# A nanobody against an FeS cluster biogenesis protein

The starting design is a nanobody modelled against an FeS cluster biogenesis domain-containing protein from Lactobacillales, sitting mainly on acidic loops of the target.

Target sequence: MDLHITPTAAARFPEGHDLYILTSNDGSNQFSSAAGCCMIGERFLITPIDEPLDPYNELVSSNQFTFFTSTYDQMFLTGHLILDVHPTSGTLILKNESGYLDTNLLLESSPQLKQTNA

Starting nanobody: QVQLVESGGGVVQPGRSLRLSCAASGSISNIFSMGWYRQAPGKQRELVASIRASNGVTNYADSVKGRFTISRDNSKNTMYLQMNSLKPEDTAVYYCYAVAYELDYSGRERLRRYWGQGTQVTVSS

Here is the predicted structure of the unmutated complex.
Amino acid sequence: MDLHITPTAAARFPEGHDLYILTSNDGSNQFSSAAGCCMIGERFLITPIDEPLDPYNELVSSNQFTFFTSTYDQMFLTGHLILDVHPTSGTLILKNESGYLDTNLLLESSPQLKQTNA
Amino acid sequence: QVQLVESGGGVVQPGRSLRLSCAASGSISNIFSMGWYRQAPGKQRELVASIRASNGVTNYADSVKGRFTISRDNSKNTMYLQMNSLKPEDTAVYYCYAVAYELDYSGRERLRRYWGQGTQVTVSS
């Protein structure tokens, strides 16, 4: 599985970051809550990180930035991925050869930990 | 494989300094980052500081910013943690760690973490 980021989508990314996680938005991880589970759209999120984190040890080959994901997320992230901007809604969309994986992917401008110990 | 050996731990009074060292050996050309975690009794292991091998970018836990400095001597494959103004809450076992690239069986790149054995730092009067 690899990721191609279109120029329009790349423009949405925050400055000052070069490492990112691509993960499920389903409450199974430290970046999401169970409130996002089973939503139409908002199935995945991308968040910047400063240092690699467990369990995000799987490198996603991409044309920009360095992306990591988990073995869990690989169950849902398959094929040749494209991250683009929807021409009408302006949302980030994630798709592969079979169609849309997400019609409103969340891109965070900074790490937002939701399940971490404070 | 990467092997890590820590040194420099000990017992010191509050307000004093210690310098930890971590020597890396083995397959060190694939290291992505190195750093220090610590674990106090009854607590989870937490990141203290890290340094990226390719560009020297550092990251610090908020609890140590301004007091601790991480550095790396690339010619000796040794990383250092200078710990100033030590407090009793810094008491922990400090673990050197490294994150390195490797290829899995399918040829995909992934990260693997390597840990030292740990060195005790105790800050008490």

Numbering runs sequentially along each chain, not by an antibody scheme. The binder's CDR3 lies along the target's loop from E51 to L59, while CDR1 and CDR2 reach target D18, L19 and D50 to P52. Every structure and binding effect here is computed rather than measured. Each variant is built on and compared with the baseline, the best design up to that point.

## Around target E58 and E51

Binder D104, in CDR3, sits close to the like-charged target E58. What does the neutral substitution D104N do? Predicted affinity is essentially unchanged, and the baseline stays. The asparagine only grazes E58, and binder Y101 picks up a contact with target L59. The repulsion probably costs little.

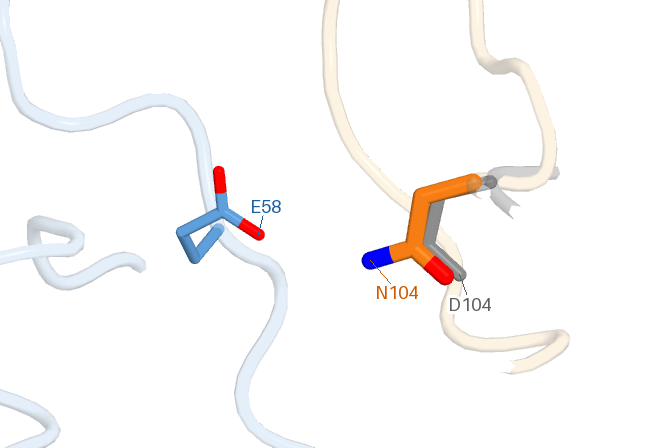
D104N beside target E58, with the old side chain in gray, the new one in orange and target residues in blue. Dashes in these pictures mark polar contacts in a single prediction; the discussion ignores those that don't recur across predictions.

Binder Y97, also in CDR3, lies against target E51 and hydrogen bonds to it. Can Y97S, which keeps a hydroxyl, do the same job? The variant is predicted to bind far more weakly and is dropped. No reliable binding arrangement emerges. Serine is probably too short to reach the carboxylate, and it lacks the ring's packing surface.

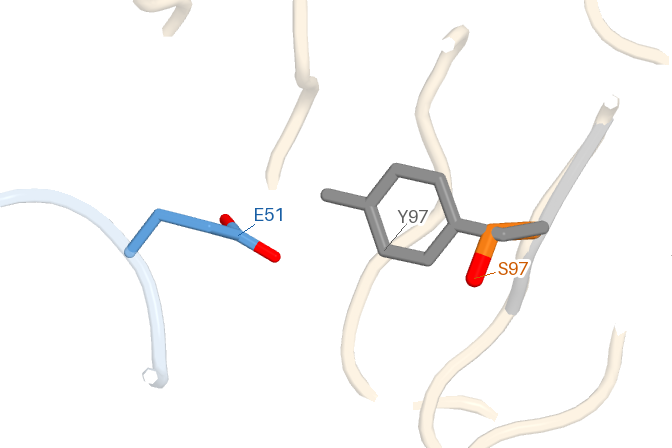
Y97S near target E51, overlaid on the baseline's pose.

In CDR1, binder S33 also hydrogen bonds to target E51. How does S33F fare? It is computed to be strongly unfavorable, leaving the nanobody's placement uncertain, so serine stays. Phenylalanine cannot donate that bond, and its bulk likely crowds the site.

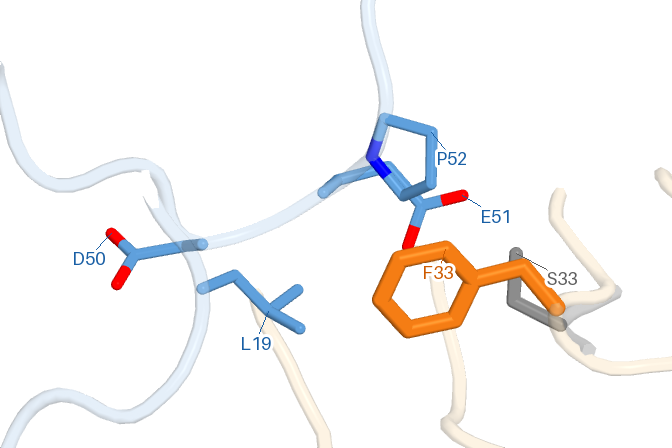
S33F overlaid on the baseline's pose, with target L19, D50, E51 and P52.

## CDR2 and CDR3 along the acidic loops

Neither binder V57 in CDR2 nor binder Y105 in CDR3 touches the target consistently. What happens with V57K and Y105S together? Predicted affinity increases, and this variant becomes the baseline.

Binder K57 forms a salt bridge with target D18 and a hydrogen bond to the backbone of target G16, while S105 makes no lasting contact. Elsewhere, binder Y101 settles against target L59, and binder R113 loses its packing on target D54. A long, positive side chain reaching an acidic loop is a plausible explanation, but neither substitution is tested alone.

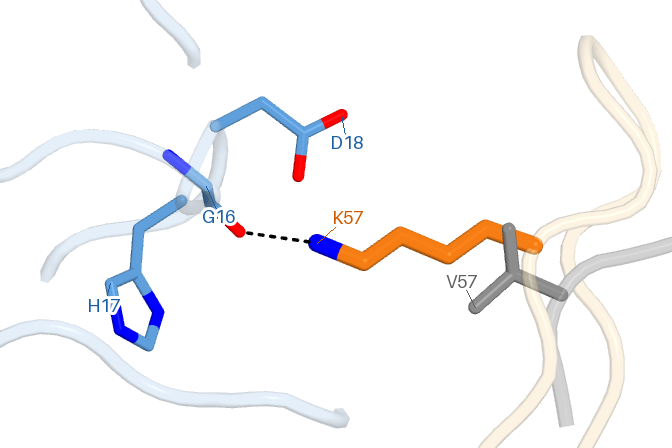
V57K with target G16, H17 and D18.

Binder S106 in CDR3 has no regular partner on the target. Does the added methyl of S106T matter? Predicted binding holds level, and the baseline is kept. Threonine finds no partner either, which likely explains the result, although binder R113 again rests against target D54.

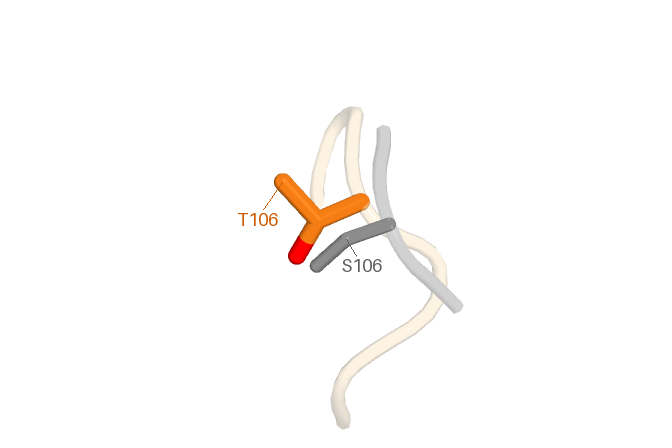
S106T, with no target residue near enough to be drawn.

Binder R52 in CDR2 makes a salt bridge with target D18 and lies against target L19, while binder Y97 bonds to target E51. What follows from pairing R52F with Y97K? The pair is predicted to diminish binding sharply and is discarded. The complex cannot be modelled with confidence. Lysine might seem a match for glutamate, but it lacks tyrosine's shape, and phenylalanine cannot form a salt bridge. Either could be responsible.

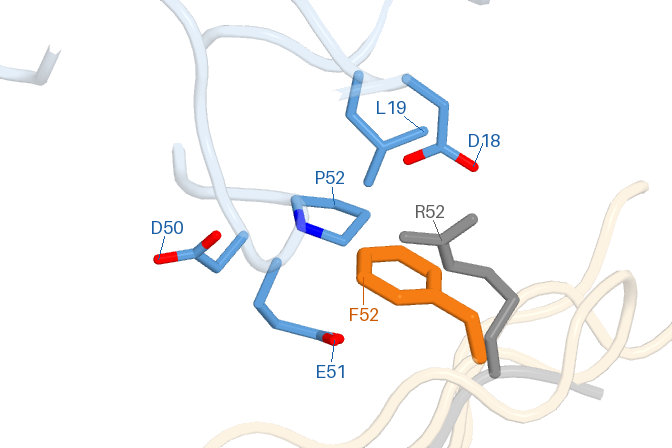
R52F overlaid on the baseline's pose, with target D18, L19, D50, E51 and P52.

Binder R113 in CDR3 hydrogen bonds to target N57 and the backbone of target P52, lies against target L53, and forms a salt bridge with target D54. What is the effect of R113P? Predicted affinity decreases steeply, with no dependable pose, so arginine remains. Proline offers neither the charge nor the hydrogen-bond donors, and it may also distort the backbone.

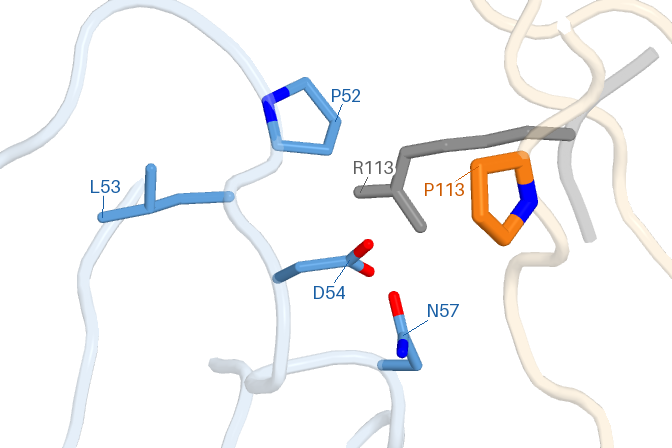
R113P with target P52, L53, D54 and N57.

Binder R52 touches both the acidic D18 and the hydrophobic L19 of the target. Is R52I, on its own, a workable exchange? It is computed to be highly unfavorable and is set aside. No clear docking position is found. Isoleucine could suit a neighboring leucine, so the missing reach and charge toward D18 are the likelier problem.

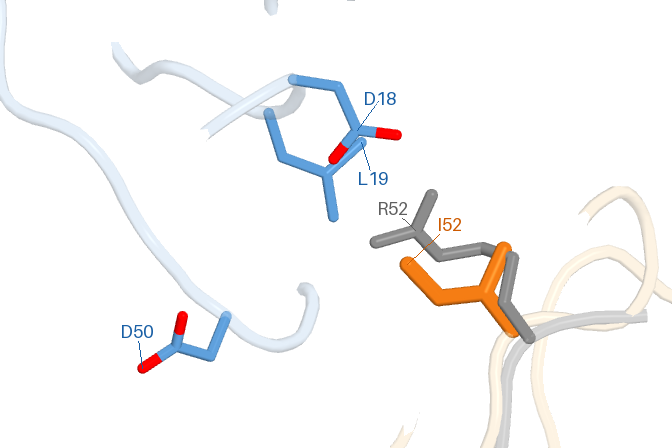
R52I overlaid on the baseline's pose, with target D18, L19 and D50.

Binder Y97 bonds to target E51, and binder R113 spans target P52, L53, D54 and N57. What if Y97F and R113L make both nonpolar? The variant is predicted to bind much more weakly, has no trustworthy pose, and is not kept. Both substitutions remove hydrogen-bond donors facing an acidic loop. Because they come together, the value of the tyrosine hydroxyl alone remains unknown.

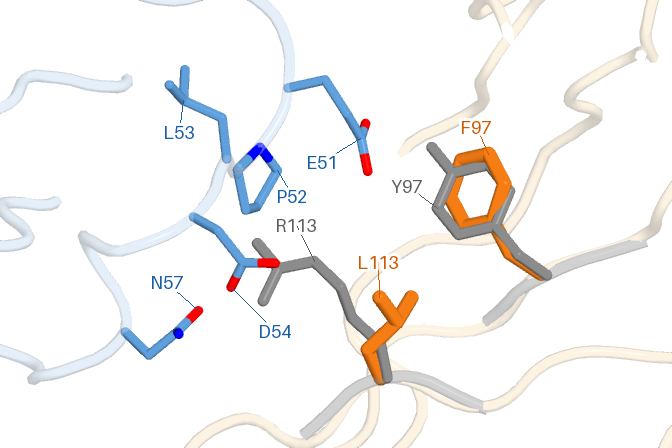
R113L and Y97F overlaid on the baseline's pose, with target E51, P52, L53, D54 and N57.

## Along the target loop from D50 to L59

Binder N59 in CDR2 rests against target D50. Does shortening it with N59S make a difference? Predicted affinity hardly moves, and the baseline stands. Serine still touches D50, and binder R113 packs against target D54. This contact apparently does not need an amide.

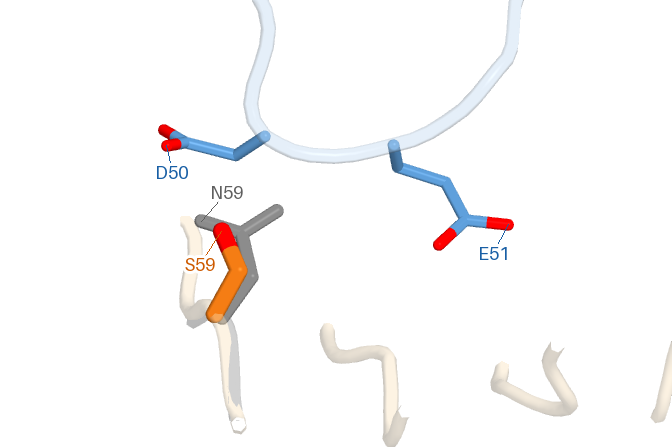
N59S with target D50 and E51.

Binder R113 engages target P52, L53, D54 and N57 with one long, charged side chain. Can R113N, which is still polar, stand in? It is predicted to diminish binding greatly, and the baseline is retained. The nanobody's position is again unresolved. Taken with the proline result, this suggests that the site needs arginine's length and charge, and that polarity alone is insufficient.

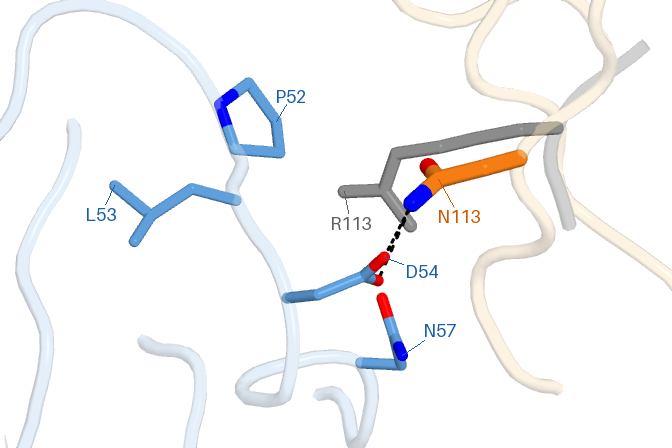
R113N with target P52, L53, D54 and N57.

In CDR3, binder Y101 leans on target L59, while binder R110 touches target N57 and E58 and forms a salt bridge with the latter. How do Y101Q and R110P fare together? Predicted affinity decreases drastically, no credible pose emerges, and neither is adopted. The pair removes an aromatic ring and a positive charge. Proline may also disturb the neighboring backbone hydrogen bonds to the target, but these effects cannot be separated.

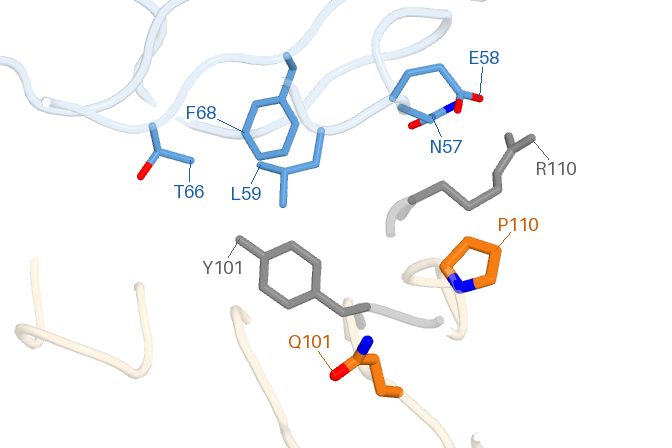
R110P and Y101Q overlaid on the baseline's pose, with target N57, E58, L59, T66 and F68.

Binder S50 in CDR2 and binder Y97 each touch target E51 and hydrogen bond to it. What comes of enlarging both with S50T and Y97W? The combination is computed to be very unfavorable and is left behind. Threonine still touches E51 but loses the hydrogen bond, while tryptophan only brushes target E51 and P52. Binder R113 gains packing on target D54. The two lost bonds suggest that donors here must be placed precisely, though neither substitution can be blamed alone.

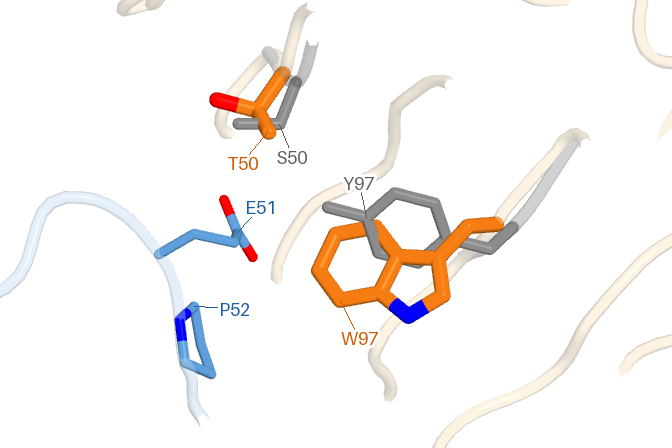
S50T and Y97W with target E51 and P52.

Binder E109 in CDR3 lies against target L59, and their backbones share a hydrogen bond. What does reversing the charge with E109K do? It is predicted to boost binding and joins the baseline. Lysine makes the same contacts, so these do not explain the gain. A positive charge may simply suit the acidic surroundings, including target E58, though no new salt bridge appears.

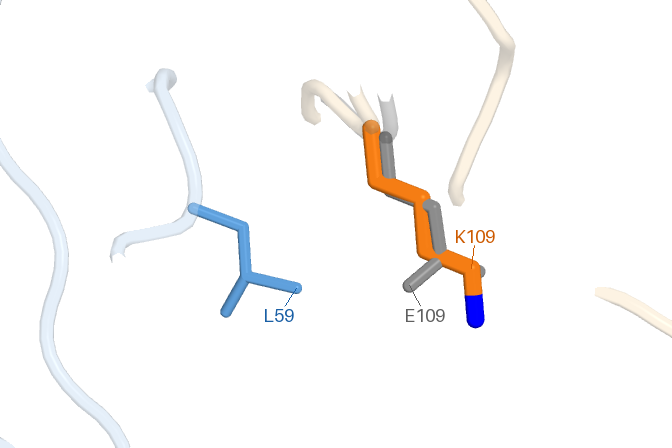
E109K with target L59.

Binder R52 pairs with target D18 and touches target L19, and binder Y97 bonds to target E51. What results from R52L with Y97S? This variant is predicted to bind far more weakly, so the baseline holds.

Leucine keeps the L19 contact without the salt bridge, and serine has no stable contact with the target. Binder S50 loses its hydrogen bond to target E51, while binder R113 gains a salt bridge with E51 and loses its bond to target N57. The polar network seems to rearrange without making up the loss, consistent with the earlier substitutions at both positions.

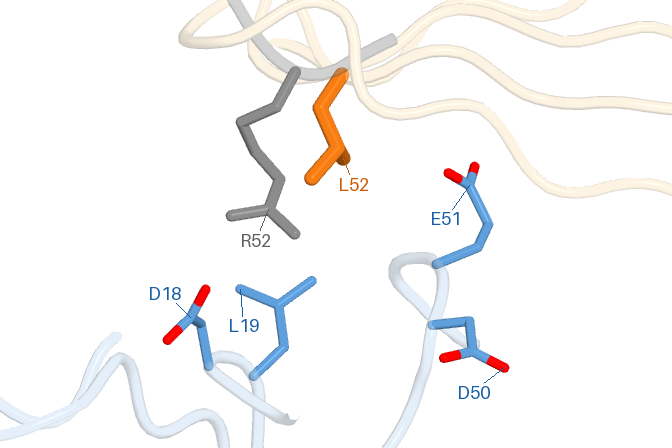
R52L with target D18, L19, D50 and E51.

Binder N59 still rests on target D50. Does N59S behave differently with K109 in place? Once more it is computed to be about neutral and is not carried forward. Serine now scarcely reaches D50, binder R110 gains contact with target N57, and binder R52 loses contact with target L19. The D50 contact seems to contribute little.

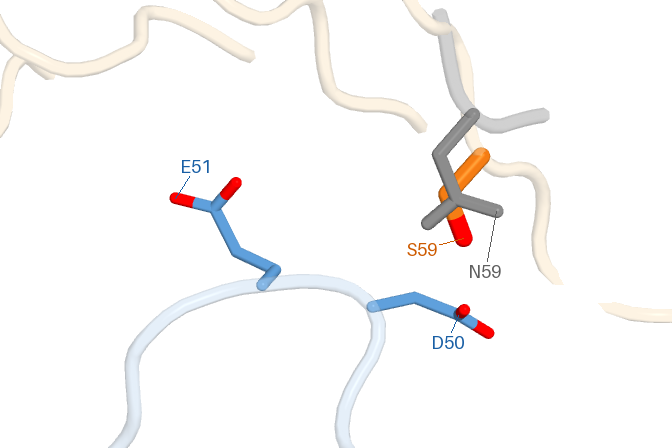
N59S in the design carrying K109, with target D50 and E51.

Binder V99 in CDR3 makes a nonpolar contact with target P52. How does the polar substitution V99N fare? Predicted affinity increases, making this the new baseline. Asparagine trades that contact for a hydrogen bond to target E51, and binder F32 gains contact with target T66. The amide probably helps satisfy a carboxylate already enclosed by the binder.

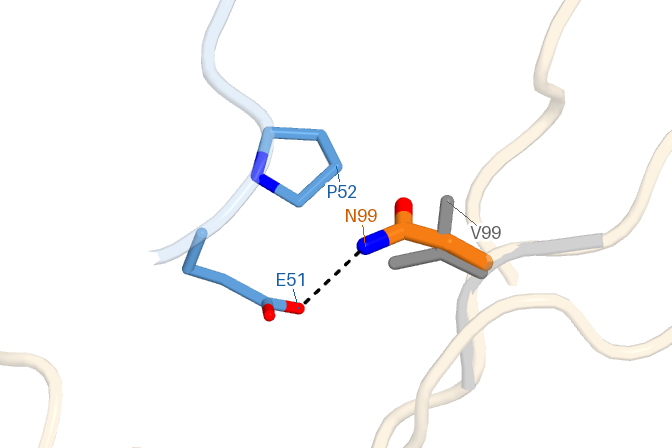
V99N with target E51 and P52.

Binder D104 remains near the negative charge of target E58. Does D104N matter in this setting? Predicted binding is again much the same, and aspartate stays. Asparagine makes only glancing contact with E58, suggesting once more that this pair has little influence.

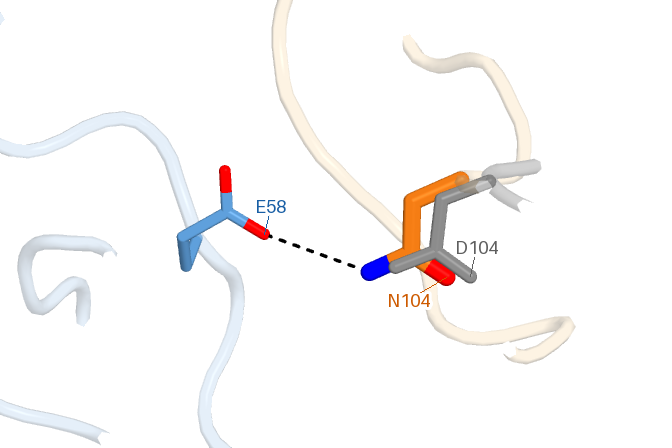
D104N in the design carrying N99, with target E58.

## The whole interface

The best design carries V57K, Y105S, E109K and V99N. It is predicted to bind far more tightly than the starting nanobody, and its interface is modelled with confidence.

Final nanobody: QVQLVESGGGVVQPGRSLRLSCAASGSISNIFSMGWYRQAPGKQRELVASIRASNGKTNYADSVKGRFTISRDNSKNTMYLQMNSLKPEDTAVYYCYANAYELDSSGRKRLRRYWGQGTQVTVSS

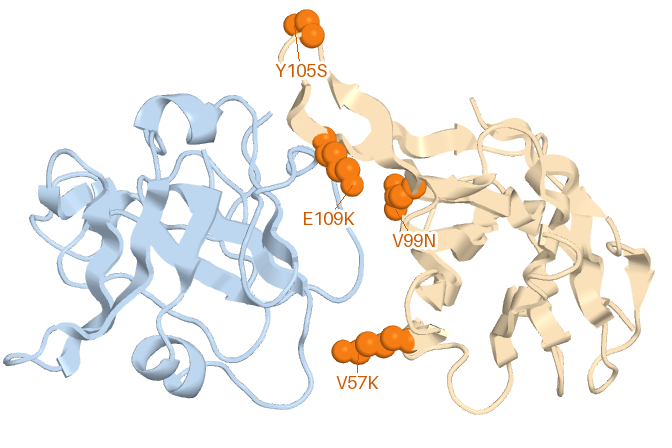
The final complex, with the target in pale blue, the binder in pale orange and side chains that differ from the start as orange spheres.

The predictions favor surrounding target E51 with well-placed hydrogen-bond donors: binder S33, S50, Y97 and N99. They also favor long, positive side chains at the neighboring acids, with binder R52 and K57 at target D18, R113 at target D54, and R110 at target E58. The evidence is most direct for S33, R52, Y97, N99 and R113, each of which is tested by a single substitution. Lysine is also preferred over glutamate at binder position 109.

Around these polar contacts, binder F32, Y101 and L111 together cover target L19, P52, L59 and F68, and binder K109 and L111 pair their backbones with target L59 and N57. Binder positions 59, 104 and 106 tolerate the conservative changes tried, with no predicted gain. The predictions argue against bulk at binder position 33, against shortening Y97, and against replacing R52 or R113 with uncharged side chains.